# Nanobody variants against a Bradyrhizobium DUF3253 protein

The target is a DUF3253 domain-containing protein from Bradyrhizobium.

Target sequence: MTNETPGEAPTFDSTLRWDEVELPSPIAESDLDDVLFSVMQPQWRKTAMILVKADERCRERSWPIGLAVLAARVQALAEAGRIDHQGELRYWRFSEVRLKP

Starting nanobody, numbered sequentially rather than by an antibody scheme: EVQLVESGGGLVQAGGSLRLSCAASGFTVSDYIMYWYRQAPGKQRVVVASIDKPDDIDYSNSVKGRFTISRDNAKNTVYLQMNSLKPEDTAVYYCARADLSGGGVSLHWGQGTQVTVSS

Structure prediction before any mutation:
Amino acid sequence: MTNETPGEAPTFDSTLRWDEVELPSPIAESDLDDVLFSVMQPQWRKTAMILVKADERCRERSWPIGLAVLAARVQALAEAGRIDHQGELRYWRFSEVRLKP
Amino acid sequence: EVQLVESGGGLVQAGGSLRLSCAASGFTVSDYIMYWYRQAPGKQRVVVASIDKPDDIDYSNSVKGRFTISRDNAKNTVYLQMNSLKPEDTAVYYCARADLSGGGVSLHWGQGTQVTVSS
């Protein structure tokens, strides 16, 4: 097995899945989707950049939503076919996402 | 050892310009998401701008159109060109490298450089 992280066995940045997430009231799933879509582009963008920009948006709103929760939602959107992805999304620096055309 | 050294701050009249530099050592700037943050007196540090490869750049709304982040990979340096400065831009400006791990963002900060914009 080959991975792009040098020197150690692969360690995912997060393994949290969306079905394990409880959002704090009053934040809805659609609120997170709006944030995530707002930081995506039709061009490929690294997952890490998406997560950091979404985290900035959440901090601006005083939402206590961490990177693992955001990443779980990105994974769910990709699995649902609502965004394009390439690479392993659990490796944030080694995967990319974009808005569907 | 990771080091970030900011320079270029100072006192400037409103409407003026400054260019901040962040000289990095111990890592290659093009391998990381690099930031400028600022901290106004009595406030929390907030994002100003970010840059990643392939030169993916974002700005906070308060500085869009006035500030430009860039980098020089040969000098391992990140810049912030600040134009049309306003008194509300007065802050300590920090360069930072983002490390993403364990589901969180941690930042390696420089020491900061003071920018003071007089009215």

All structures and binding effects here are computed, and none has been tested in the lab.

1. The binder's Leu100, in CDR3, nestles among target Ala48, Val52, Leu67 and Trp92. Does L100Y hold the target more firmly than the starting design, our first template? No, far less firmly by prediction. The variant has no reliable modeled pose, but a large ring with a polar tip plausibly fits this hydrophobic patch less well than leucine.

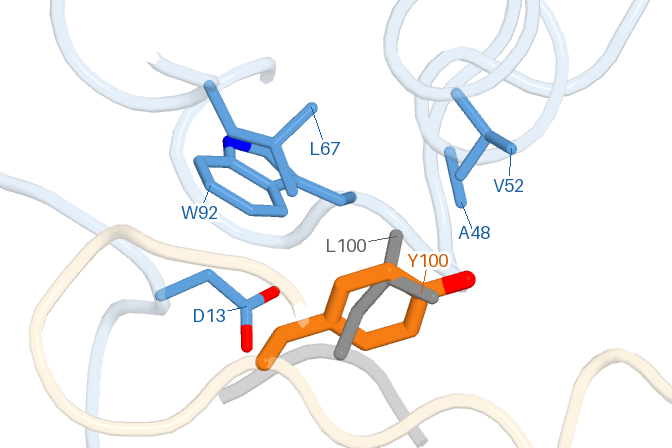
L100Y with target Ala48, Val52, Leu67 and Trp92, showing the old side chain in gray, the new one in orange and target residues in blue. These views use one predicted model apiece and draw its polar contacts as dashes; the text follows the consensus of the predictions, so the two can differ.

2. In CDR2, the binder's Asp52 forms a salt bridge with target Arg93. What is the expected outcome of D52Y? Probably improved binding, and this variant becomes the template. Tyrosine hydrogen bonds to Arg93 and lies against target Lys46 and Met49. Covering more surface while keeping a polar link likely repays the loss of the charge pair.

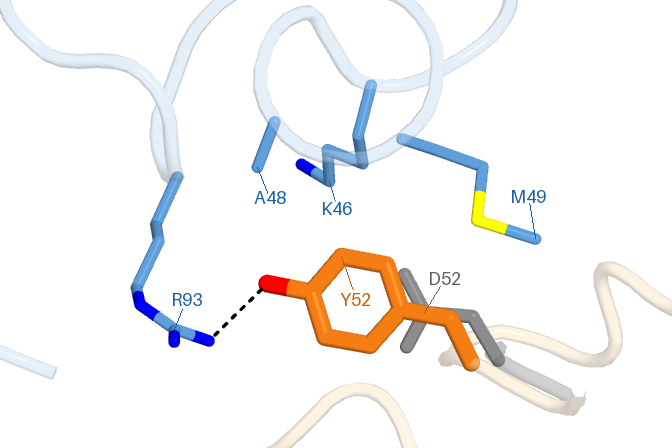
D52Y beside target Lys46, Ala48, Met49 and Arg93.

3. The binder's Ile33, in CDR1, rests on target Ala48, Met49 and Val52. Does I33F gain or lose affinity relative to the template? It loses a great deal of predicted affinity. Phenylalanine touches the same residues, but binder Tyr35 stops packing against target Glu56, as does binder Val105 against target Asp55. The bulkier ring may prop the surfaces apart.

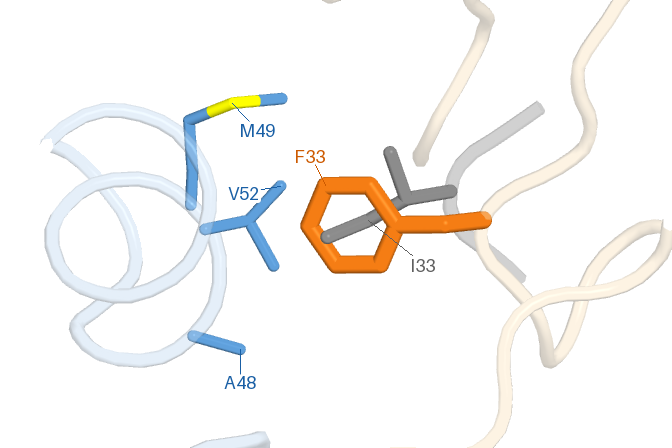
I33F against target Ala48, Met49 and Val52.

4. I33M/G104A changes that same isoleucine along with binder Gly104, which only grazes target Leu67. Is the target bound more firmly? No, the prediction is a much looser hold, so the template stays. With no trustworthy pose and neither mutation tried alone, the cost could lie in the longer methionine, the less flexible alanine or both.

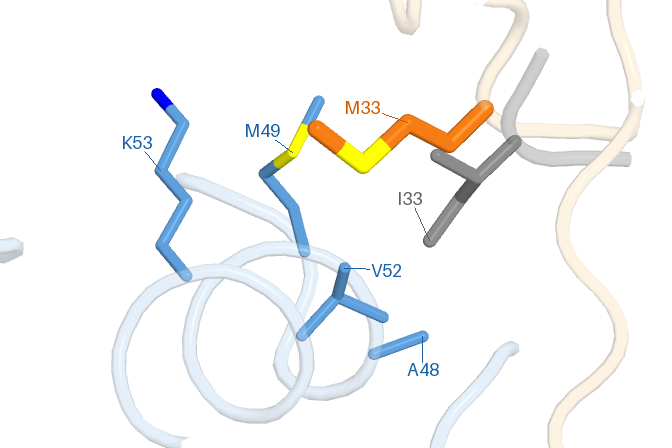
I33M near target Ala48, Met49, Val52 and Lys53.

5. Y32D/I33Y replaces binder Tyr32, which brushes target Met1, and again Ile33 on its nonpolar patch. What should we expect? Probably greatly diminished binding. No convincing complex emerges. The result fits the idea that position 33 has little room for a ring, although the new aspartate may contribute.

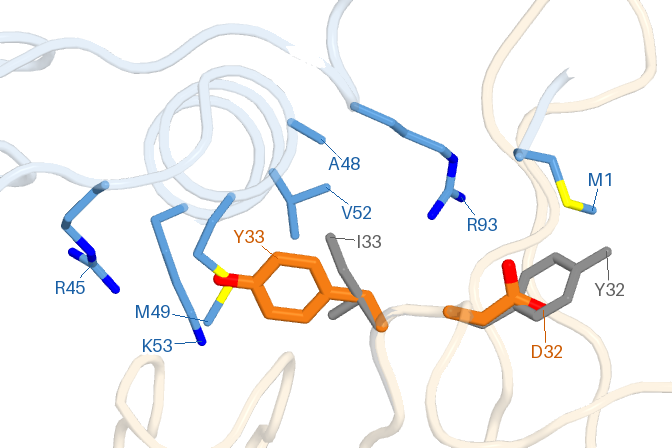
Y32D/I33Y laid onto the template's pose, with target Met1, Ala48, Met49 and Val52.

6. The binder's Asp56 makes a salt bridge to target Arg45 and leans on Met49. Does D56F gain or lose affinity? It is predicted to lose affinity, and aspartate stays. The binder shifts, placing the phenylalanine against target Val39 and Gln41, and binder Asp58 also loses its bridge to Arg45. These charge pairs probably help position CDR2, and the new packing seems a poor substitute.

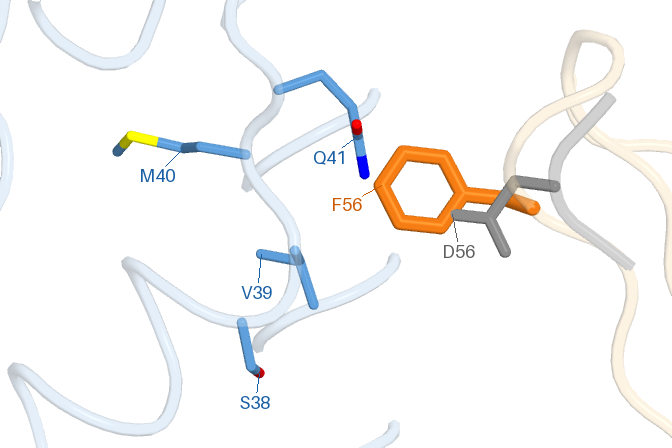
D56F near target Val39 and Gln41, with the old binder laid onto the new pose.

7. L100H/S101Y alters the binder's well-packed Leu100 and its neighbor Ser101, which skims target Leu67 and Trp92. Does the pair tighten the grip? No, the computed grip is far weaker. There is no dependable pose to inspect. Putting polar histidine on a hydrophobic patch is a reasonable suspect, but its effect cannot be separated from the added tyrosine's.

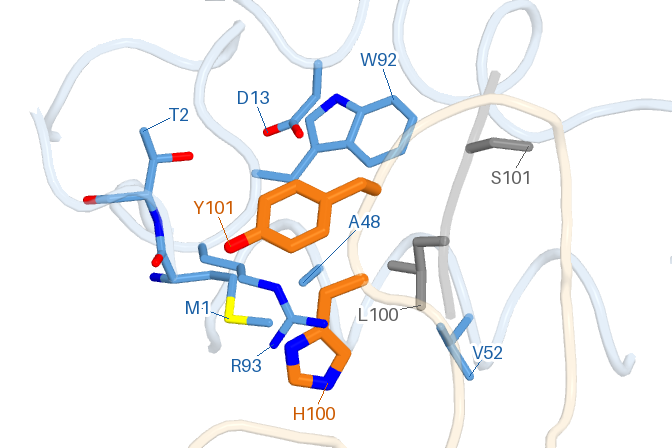
L100H/S101Y laid onto the template's pose, with target Ala48, Val52, Trp92 and Arg93.

8. The binder's Tyr35 touches target Val52 and hydrogen bonds to Glu56, while binder Gly104 hardly reaches target Leu67. What is the expected outcome of Y35R/G104R? Probably improved binding, and both mutations enter the template. Arg35 keeps the Val52 contact and forms a salt bridge with Glu56, which also gains a hydrogen bond from binder Tyr37. Arg104 pairs with target Asp55, lies along Arg59, Ile65 and Gly66, and hydrogen bonds to the Ile65 backbone. Together these gains seem to outweigh the like charge of Arg59 nearby.

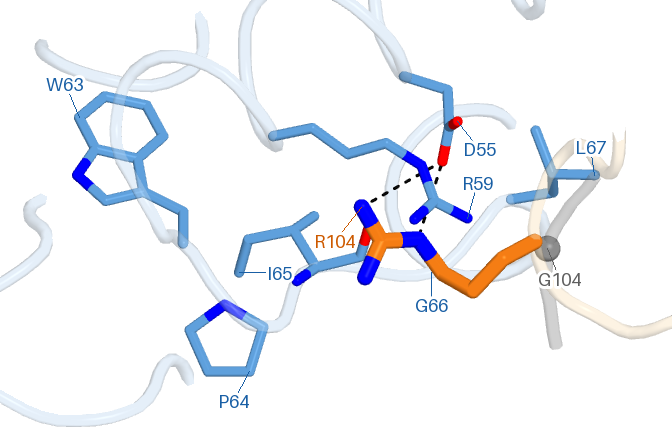
G104R among target Asp55, Arg59, Ile65 and Gly66.

9. R104G removes the binder side chain that reaches target Asp55 and Ile65, leaving binder Arg35 in place. Is affinity gained or lost? Predicted affinity is lost, so Arg104 stays. Glycine makes only glancing contact with target Asp55 and Leu67. Binder Gly102 picks up backbone hydrogen bonds to target Leu67 and Ala68, apparently too little to replace the arginine's interactions.

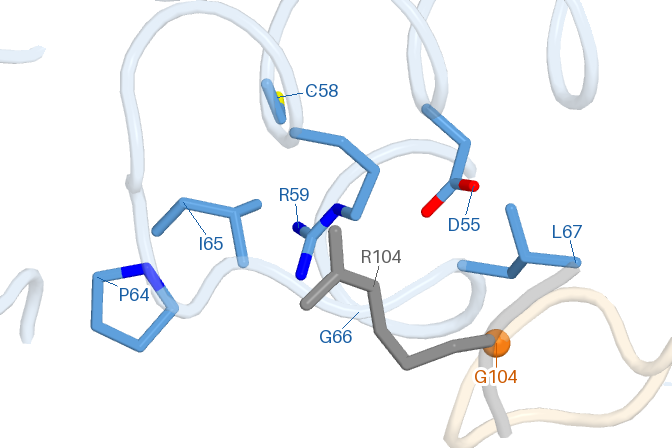
R104G with target Asp55, Arg59, Ile65 and Leu67.

10. In the template, the binder's Gly102 has no steady partner on the target. Does G102P make binding firmer? No, less firm in the model. Proline's backbone hydrogen bonds with target Leu67 and Ala68, but binder Gly103 loses its own bond to Leu67. Binder Tyr37 and Ala98 also let go of target Glu56 and Val52, respectively. A stiffer loop may gain locally at its neighbors' expense.

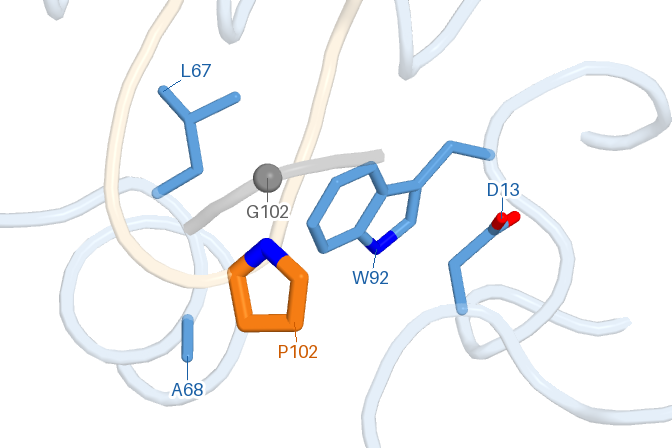
G102P near target Leu67, Ala68 and Trp92, with the old binder laid onto the new pose.

11. The binder's Tyr52 now sits against target Lys46 and Arg93, and its Ala98 against target Val52. What should Y52N/A98Y do to binding? Probably diminish it sharply. The model settles on no clear pose. Asparagine could give up useful packing, tyrosine could crowd a space suited to alanine, or both.

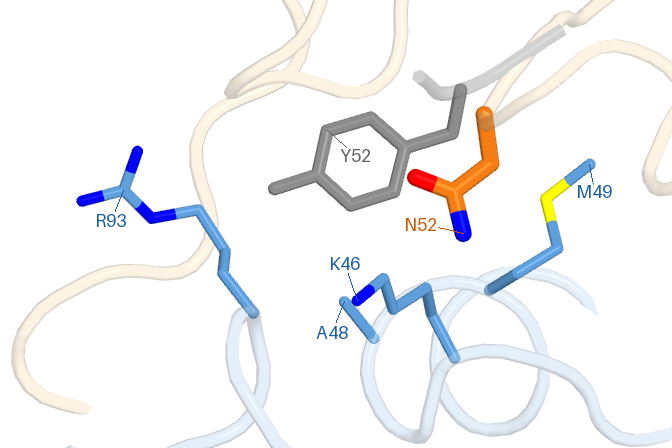
Y52N beside target Lys46, Ala48, Met49 and Arg93.

12. Binder Ile51 scarcely meets target Met49, and binder Ile57 hydrogen bonds through its backbone to target Arg45. Does I51W/I57E gain or lose affinity? It loses computed affinity and is set aside. Both contacts persist, and the backbone of binder Asp55 gains a bond to Arg45, but binder Asp58 loses its packing and salt bridge there. That loss may explain the decline, whichever mutation causes it.

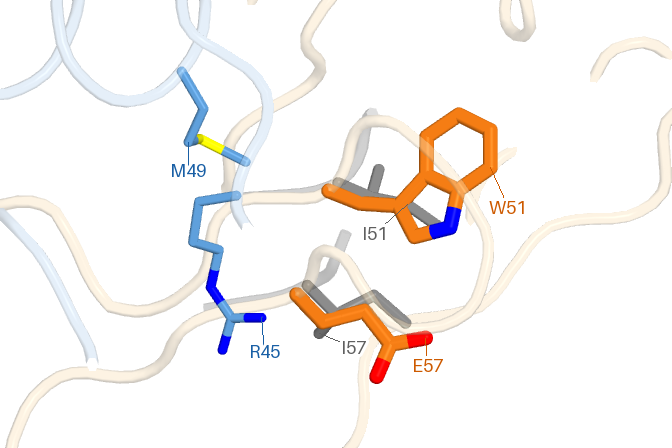
I51W/I57E with target Arg45 and Met49.

13. I51V/Y52K trims the binder's marginal Ile51 and replaces the ring lying against target Lys46 and Arg93. Is the target held more firmly? No, far less firmly by prediction, with no credible pose. Repulsion between the new lysine and those basic residues is plausible, though the valine is not tested separately.

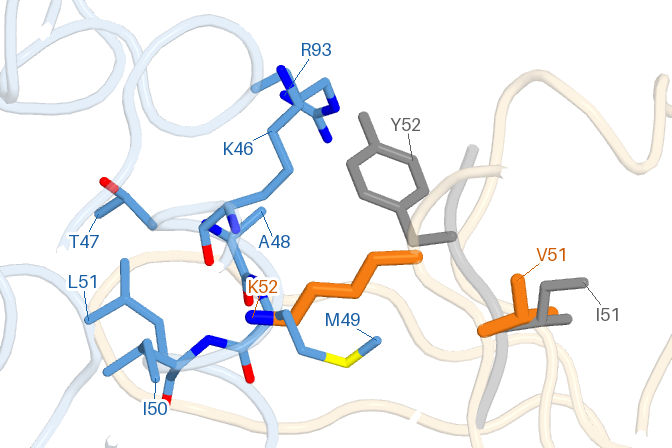
I51V/Y52K laid onto the template's pose, with target Lys46, Met49 and Arg93.

14. Y52W/V105P enlarges that same binder ring and replaces binder Val105, which contacts target Val52, Asp55 and Leu67 and uses its backbone to hydrogen bond with Asp55 and Arg59. What outcome is expected? Probably much weaker binding. The pose is too uncertain to read. Proline lacks a backbone hydrogen to donate and restricts the loop, while tryptophan's bulk could also matter.

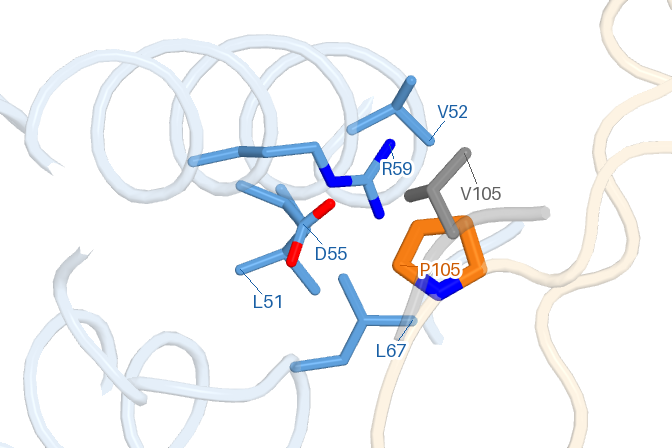
V105P among target Val52, Asp55, Arg59 and Leu67.

15. The binder's Gly103 shares a backbone hydrogen bond with target Leu67. Does G103D gain or lose affinity? It gains predicted affinity and becomes the template. Aspartate keeps that bond and adds no new contact, so the contacts do not explain the gain. Perhaps replacing a glycine steadies the loop.

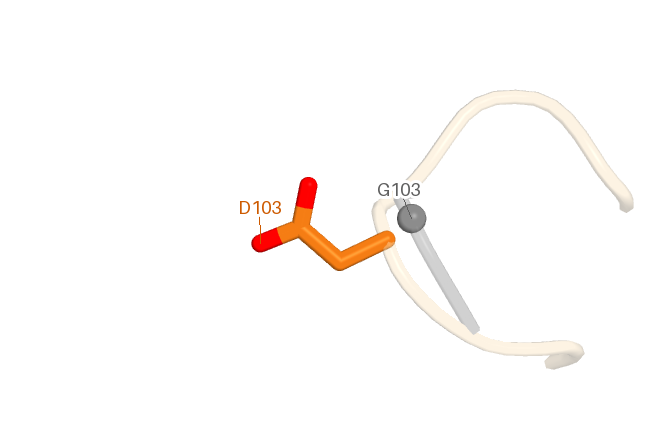
G103D, with no target residue close enough to be drawn.

16. The binder's Arg35 touches target Val52 and forms a salt bridge with Glu56. Does reverting it with R35Y leave the target bound more firmly? No, about as firmly in the prediction, and the template keeps arginine. Tyrosine also contacts Val52 and hydrogen bonds to Glu56, so a positive charge seems optional here. This suggests that Arg104 supplies most of the gain in step 8.

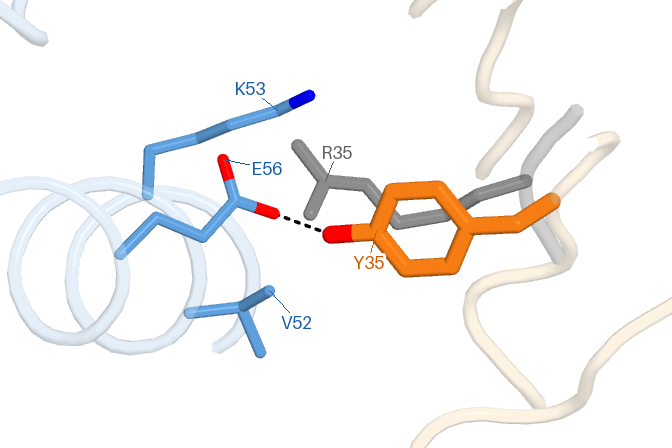
R35Y beside target Val52, Lys53 and Glu56.

17. R35L/Y52W changes both the binder arginine paired with target Glu56 and the tyrosine against target Lys46 and Arg93. What is the likely result? Probably greatly diminished binding. Tryptophan keeps the tyrosine's partners, but leucine offers Glu56 no bond and only brushes target Val52. Binder Ile57 also loses its backbone bond to target Arg45. The missing polar links may be responsible, though Trp52 could share the blame.

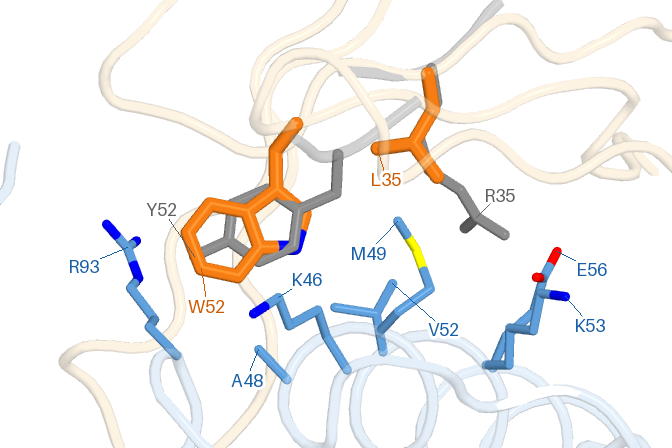
R35L/Y52W with target Lys46, Val52, Glu56 and Arg93.

18. With Asp103 beside it, the binder's Arg104 still engages target Asp55, Arg59 and Ile65. Does R104G gain or lose affinity in this setting? It loses predicted affinity heavily. Glycine hardly reaches target Asp55 or Leu67. Binder Gly102 again bonds to the backbone of target Leu67 and Ala68, while binder Asp103 loses its Leu67 bond and binder Tyr37 and Ala98 lose contacts too. The arginine appears to help hold the whole loop in register.

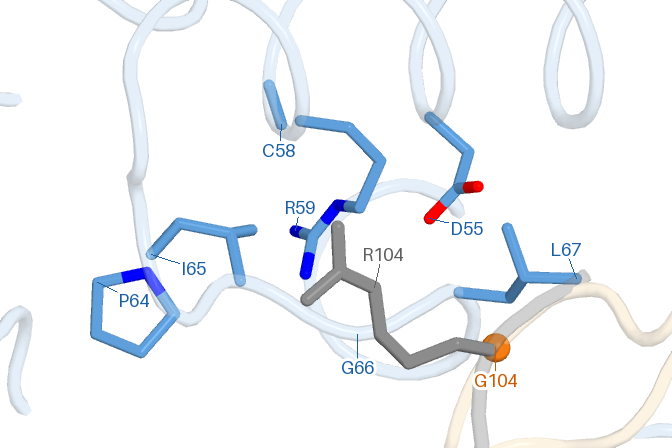
R104G near target Asp55, Arg59, Ile65 and Leu67.

19. The binder's Gly102 now lightly touches target Leu67. Does G102P give a firmer hold on this template? No, the modeled hold is weaker, and glycine stays. Proline meets target Phe12 and makes backbone hydrogen bonds with Leu67 and Ala68. Yet binder Asp103, Tyr37 and Ala98 lose their respective links to target Leu67, Glu56 and Val52, suggesting the same unfavorable trade as in step 10.

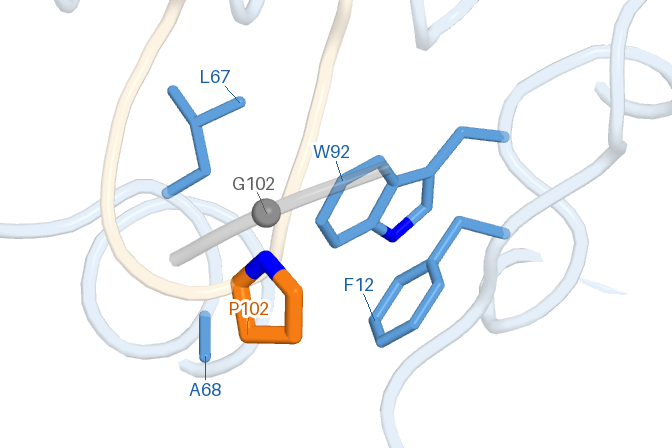
G102P near target Phe12, Leu67 and Ala68, with the old binder laid onto the new pose.

The best design overall carries Y35R/D52Y/G103D/G104R. It has a confidently modeled interface and is predicted to bind far better than the start.

Final sequence: EVQLVESGGGLVQAGGSLRLSCAASGFTVSDYIMRWYRQAPGKQRVVVASIYKPDDIDYSNSVKGRFTISRDNAKNTVYLQMNSLKPEDTAVYYCARADLSGDRVSLHWGQGTQVTVSS

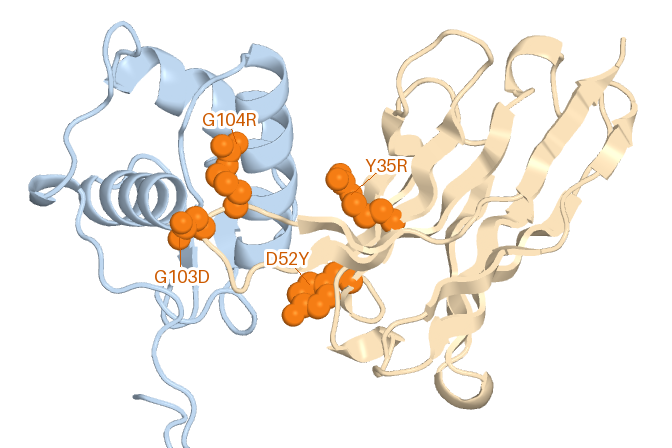
The whole final complex, with the target in pale blue, the binder in pale orange and side chains that differ from the start as orange spheres.

So what does this target want from a binder? At the center, the predictions favor aliphatic side chains of modest size. Binder Ile33, Ala98, Leu100 and Val105 cover the patch formed by target Ala48, Met49, Val52, Leu67 and Trp92. Phenylalanine at 33 or tyrosine at 100 is enough to cause a large predicted loss.

Around that center, the predictions favor matched polar groups. Binder Asp56 and Asp58 pair with target Arg45, and Asp58 also with target Lys53. Binder position 52 does better with tyrosine than aspartate, probably because the ring adds packing. At binder position 35, arginine and tyrosine serve about equally, each touching target Val52 and bonding to Glu56. In CDR3, the favored run is Gly102, Asp103 and Arg104, with the arginine reaching target Asp55 and the Ile65 backbone.

The predictions argue against extra bulk in the center, phenylalanine in place of binder Asp56, proline at binder position 102 and removing Arg104. They also suggest judging a mutation across the whole interface, since new contacts at the mutated site often come with losses elsewhere.